# Recognition of ribosomal protein eL30 by a nanobody

This site on eL30, a large ribosomal subunit protein from flowering plants (Mesangiospermae), posed a problem of mixed chemistry. Small helical side chains and an acidic group lay beside a loop bearing aromatic and basic residues. A binder had to cover the nonpolar surfaces while compensating polar groups for the water they lost.

Target sequence: MVAAKKTKKTHESINNRLALVMKSGKYTLGYKTVLKSLRSSKGKLIIIANNCPPLRKSEIEYYAMLAKVGVHHYNGNNVDLGTACGKYYRVCCLSIVDPGDSDIIKTLPGDQ

Starting nanobody sequence: QLQLVESGGGLVQAGGSMRLSCAASGTFSIIAMGWHRQAPGKQRELVARIASRATYYDDSVKGRFTISRDNTKNTVYLQMNSLKVEDTAVYYCAAVVEEYTGGDPKDKEYWGQGTQVTVSS

All structures and binding effects described here came from computation rather than experiment. Residues are numbered sequentially along each chain, without an antibody numbering scheme. Each candidate was built from and compared with the reference, meaning the best design so far.

## CDR1 and CDR3 near target Val79

The first candidate changed binder Ala32 to Asn, at a CDR1 position that only grazed target Val79. The substitution reduced predicted affinity and was dropped. Asn32 made only marginal contact with target Val79, Thr83 and Tyr88, perhaps leaving its amide poorly paired in this setting.

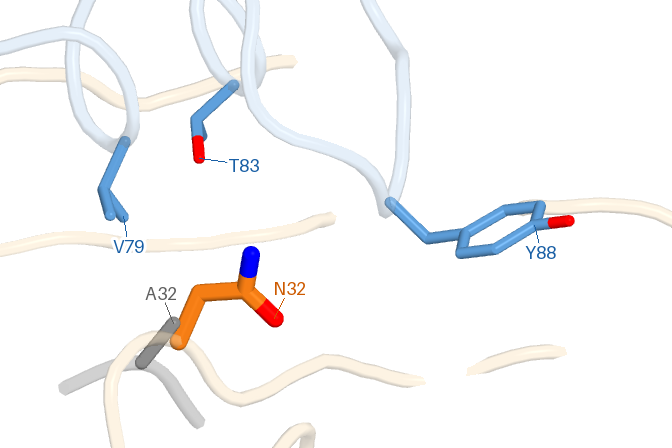
Ala32 to Asn beside target Val79, Thr83 and Tyr88, with the old side chain gray, the new one orange and target residues blue. Dashes in these pictures mark polar contacts in a single prediction; the text goes by what most predictions agree on, which may be fewer bonds.

The next candidate combined Ile31 to Leu, Val96 to Leu and Asp104 to Ser. Ile31 had rested on target Val79, while the two CDR3 residues had no steady contact. Predicted affinity was higher, and this became the reference. Both leucines met target Val79, Ser104 stayed free, and binder Glu98 lost its salt bridge to target Arg90. Better coverage of the valine may have helped, although no change was isolated.

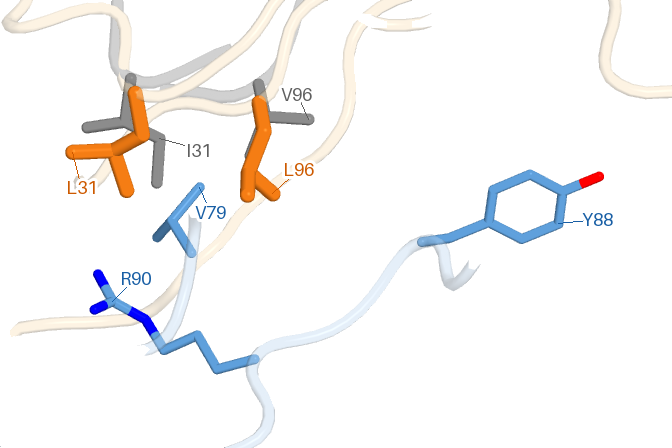
Ile31 to Leu and Val96 to Leu, with target Val79, Tyr88 and Arg90.

## CDR2 along the target's Asp80 helix

In CDR2, Arg49 to Gln, Ala54 to His and Thr55 to Glu came together. Arg49 had touched target Thr83 and Tyr88, hydrogen-bonding to the latter's backbone. Ala54 had nestled against target Asp80, Thr83 and Ala84, and Thr55 had brushed that threonine. The combination amounted to a large loss for predicted binding. No reliable binding geometry emerged, so the cause could not be traced.

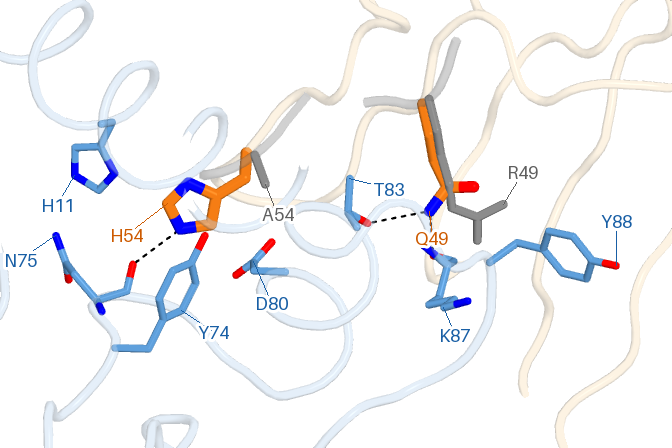
Ala54 to His and Arg49 to Gln, with target Asp80, Thr83 and Tyr88.

Ala54 to Leu, alone, enlarged the methyl group lying against the target helix. Predicted binding came out far weaker than for the reference. The complex could not be modelled with confidence, and leucine may simply have been too large.

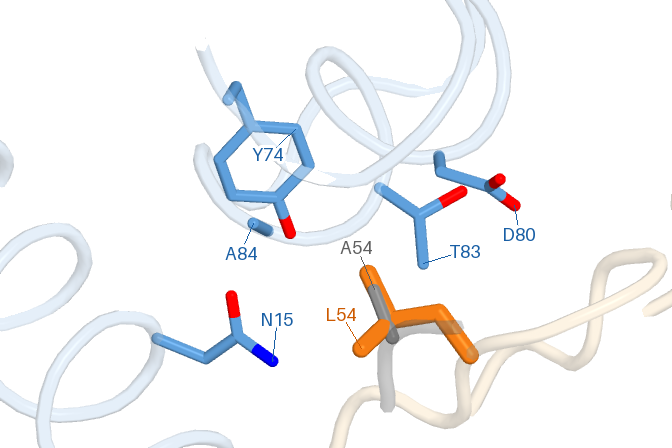
Ala54 to Leu, with target Asp80, Thr83 and Ala84.

Ala54 to Asn presented a polar group to the same helical patch. Computed affinity decreased sharply, again without a dependable structure. Since polar and nonpolar replacements both fared badly, lack of space was the likely reason, which would also fit the earlier histidine.

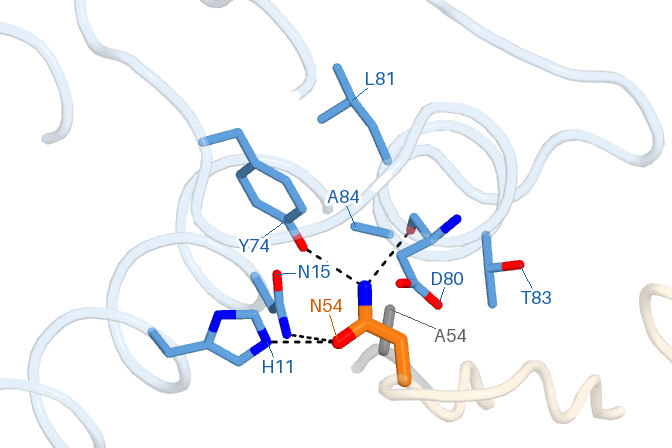
Ala54 to Asn, with target Asp80, Leu81, Thr83 and Ala84.

Another candidate joined Arg53 to Ile, Tyr56 to Asn, Glu98 to Arg and Lys106 to Val. Arg53 had hydrogen-bonded to target Asn75 and, through its backbone, to target Asn15 and Asp80. Tyr56 had covered target Thr83 and Gly86, Glu98 had skimmed target Arg90, and Lys106 had no steady partner. The predicted consequence for complex formation was a large loss. No convincing arrangement was found, though lost CDR2 contacts or repulsion from target Arg90 could have contributed.

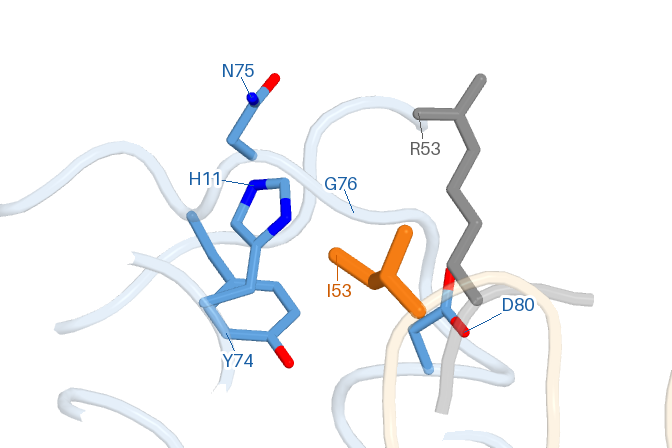
Arg53 to Ile, with target Asn75, Gly76 and Asp80.

## The target loop from Gly86 to Tyr88

Binder Tyr56 to Leu replaced the ring over target Thr83 and Gly86. The substitution enhanced predicted affinity and was carried forward. Leu56 touched only target Gly86, and contacts elsewhere lapsed, including the hydrogen bond from binder Arg49 to target Tyr88. The contacts did not explain the gain.

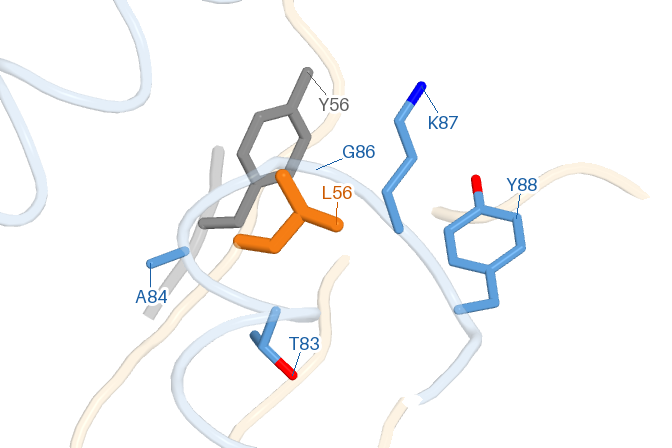
Tyr56 to Leu, with target Thr83 and Gly86.

Arg49 to Lys and Ser52 to Tyr were then combined with Leu56 to Tyr. Arg49 had hydrogen-bonded to target Thr83 and touched target Tyr88, the Ser52 backbone had bonded to target Asp80, and Leu56 had met target Gly86. Modelled affinity was far lower. Lys49 bonded to the backbone of target Lys87 but left target Tyr88, while Tyr52 kept the backbone bond and Tyr56 regained target Thr83. Lost ring contact or added bulk at position 52 might have been responsible.

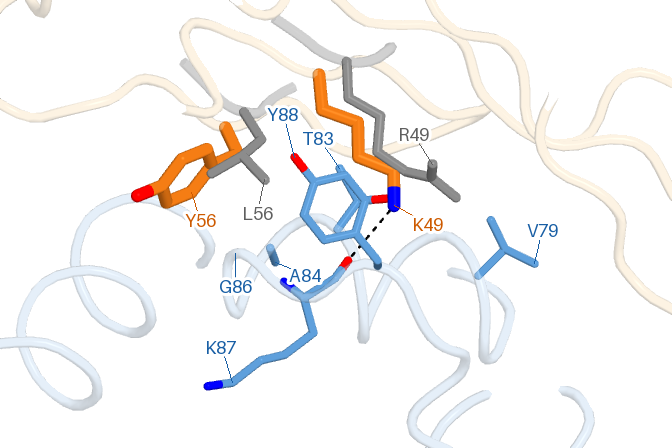
Arg49 to Lys and Leu56 to Tyr, with target Thr83, Gly86, Lys87 and Tyr88.

The following candidate carried Ser29 to Asn, Ala32 to Asn, Leu56 to Tyr and Glu109 to Leu. Ser29 and Glu109 had lacked steady contacts, Ala32 had grazed target Val79, and Leu56 had rested on target Gly86. The set proved a gain for predicted binding and became the reference.

Asn32 now touched target Val79 and hydrogen-bonded to target Thr83 and the Tyr88 backbone. Binder Tyr56 lay against target Ala19, Lys23, Cys85 and Gly86, while binder Leu109 met target Tyr88 and binder Asn29 stayed free. Both Asn32 and Tyr56 had been disfavored in earlier single comparisons, so their value probably depended on their surroundings, and no one change could be credited.

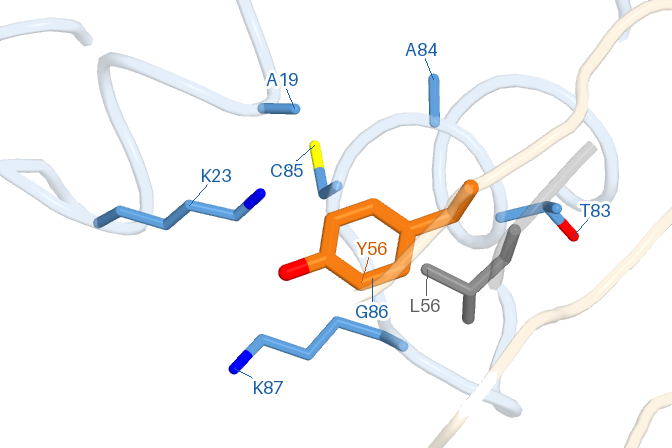
Leu56 to Tyr, with target Ala19, Lys23, Cys85 and Gly86.

Next came Arg49 to Trp, Tyr56 to Ala, Tyr57 to Phe and Asp58 to Ser. Arg49 had lain on target Thr83 and Tyr88, and Tyr56 on the patch just described. The Tyr57 backbone had bonded to target Lys23, which Asp58 scarcely reached. Computed binding came out far weaker. Trp49 kept the arginine's partners, but Ala56 touched only target Thr83, positions 57 and 58 disengaged, and binder Asn32 lost its bond to target Tyr88. Vacating the Tyr56 patch was a plausible contributor.

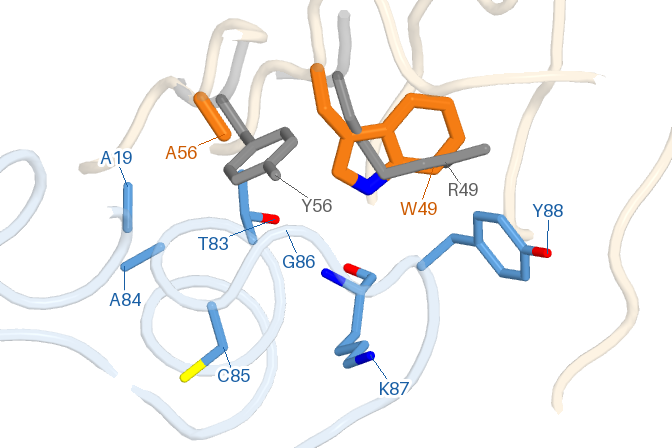
Tyr56 to Ala and Arg49 to Trp, with target Ala19, Thr83, Gly86 and Tyr88.

Arg49 to Ile, alone, altered the side chain lying on target Thr83 and Tyr88. Predicted affinity increased, and the change was kept. Ile49 held both contacts and added target Gly86 and Lys87, while binder Asn32 and framework His36 settled against target Tyr88, the histidine forming a hydrogen bond. A compact, uncharged side chain probably fitted this basic loop more closely.

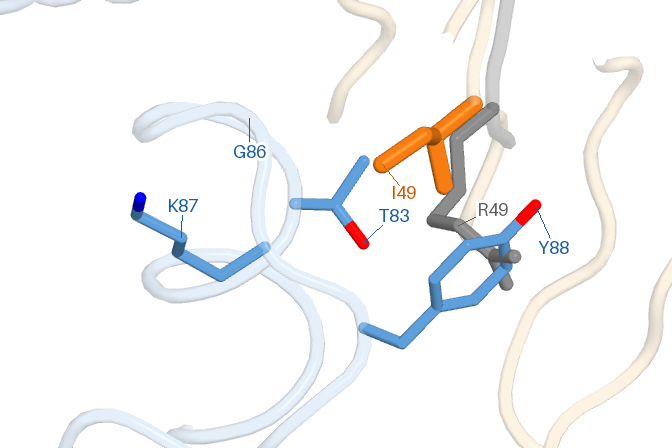
Arg49 to Ile, with target Thr83, Gly86, Lys87 and Tyr88.

## The patch around target Ala19 and Lys23

Binder Tyr56 to Gln exchanged the ring spanning target Ala19, Lys23, Cys85 and Gly86 for a flexible amide. For complex formation, the computed result was a loss. Gln56 retained target Ala19 and bonded to the backbone of target Ala84, apparently too little to replace the ring's broad contact.

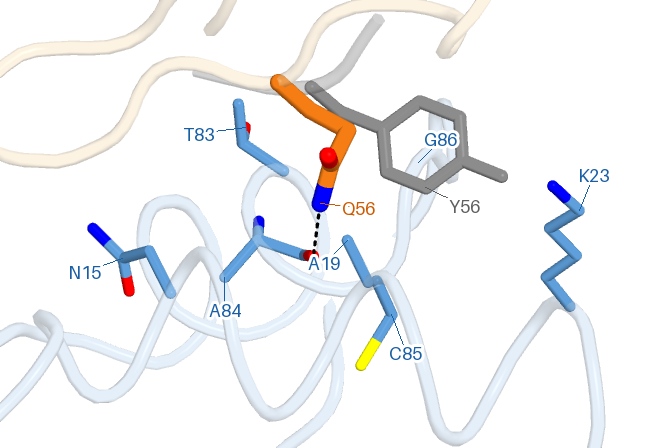
Tyr56 to Gln, with target Ala19, Lys23 and Ala84.

Tyr56 to Ser offered the same patch a hydroxyl on a short side chain. The substitution reduced predicted affinity. Ser56 only skimmed target Thr83, Ala84 and Gly86, and the binder's Tyr57 backbone released target Lys23. Serine was probably too short to span the patch.

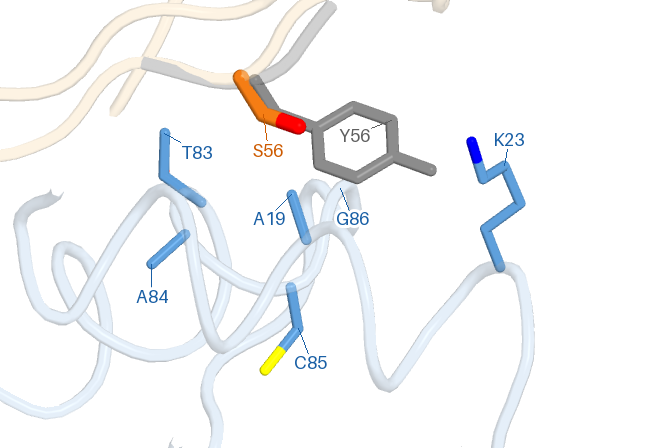
Tyr56 to Ser, with target Ala19, Lys23, Thr83 and Gly86.

Tyr56 to Phe removed just the hydroxyl from the ring on that patch. Predicted affinity was similar, and the reference kept tyrosine. Phe56 held target Ala19, Cys85 and Gly86, although positions 56 and 57 both let go of target Lys23. In this setting, the ring seemed to matter more than its hydroxyl.

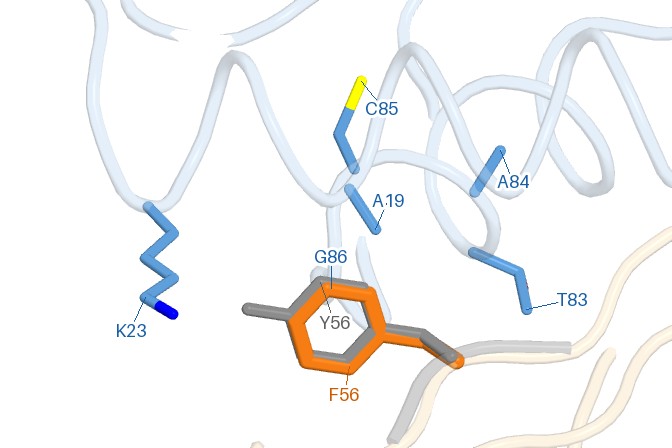
Tyr56 to Phe, with target Ala19, Lys23, Cys85 and Gly86.

Tyr56 to Phe then recurred with Leu31 to Tyr and Ala94 to Arg. Leu31 had touched target Val79, and Ala94, in CDR3, target Tyr88. Together they represented a large loss for modelled binding. Tyr31 additionally reached target Arg90. Arg94 still met target Tyr88, but that residue lost its packing with binder Asn32 and its hydrogen bond with binder His36. Because Phe56 alone had been neutral, suspicion fell on the other changes, perhaps through arginine crowding the target ring.

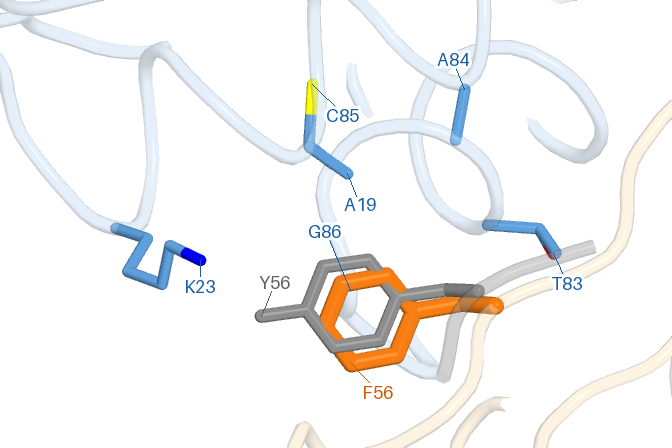
Tyr56 to Phe in the combined candidate, with target Ala19, Cys85 and Gly86.

## CDR2 beside target Asn75

Binder Arg53 to His replaced a side chain that had hydrogen-bonded to target Asn75 and leaned on target Asp80. Predicted affinity was maintained, and the reference kept arginine. His53 preserved the backbone bonds to target Asn15 and Asp80 and moved its side-chain bond to that aspartate, apparently an even exchange.

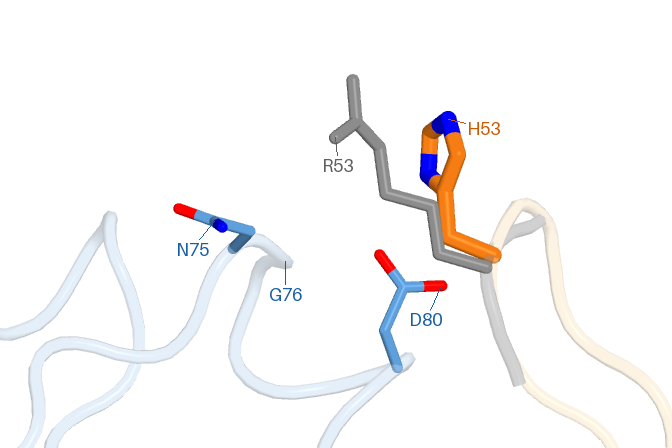
Arg53 to His, with target Asn75, Gly76 and Asp80.

## The interface as a whole

The best design was the candidate that introduced Ile49. It also carried Asn29, Leu31, Asn32, Leu96, Ser104 and Leu109, with Tyr56 restored. Its interface was confidently modelled, and its predicted binding far surpassed that of the starting nanobody.

Final sequence: QLQLVESGGGLVQAGGSMRLSCAASGTFNILNMGWHRQAPGKQRELVAIIASRATYYDDSVKGRFTISRDNTKNTVYLQMNSLKVEDTAVYYCAALVEEYTGGSPKDKLYWGQGTQVTVSS

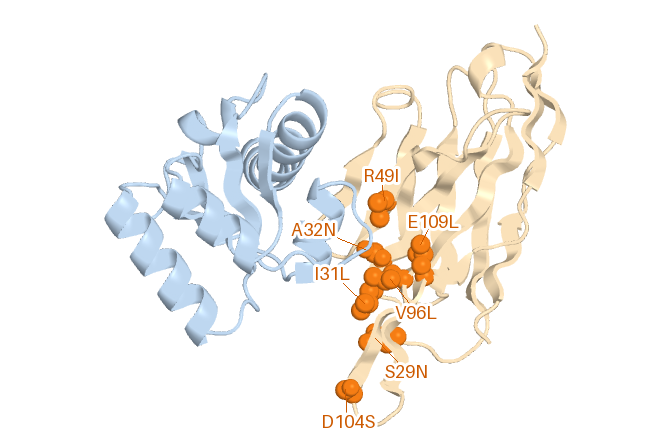
The final complex, with the target pale blue, the binder pale orange and side chains that differ from the start as orange spheres.

The predictions favored surrounding target Tyr88 with the binder's aliphatic Ile49, Ala94, Leu96 and Leu109, supported by hydrogen bonds from Asn32 and His36. Of these, only Ile49 gave a gain as a single change. Along the target's Asp80 helix, the favored binder had leucine at 31, a very small residue at 54, and backbone hydrogen bonds from 52 and 53, with either arginine or histidine at 53. In the final setting, position 56 was best served by an aromatic ring. Salt bridges joined binder Asp59 to target Lys23, and binder Glu98 and Asp107 to target Arg90.

The predictions argued against enlarging position 54, against small or flexible polar residues at 56 and, less certainly, against added bulk at 31, 52 or 94.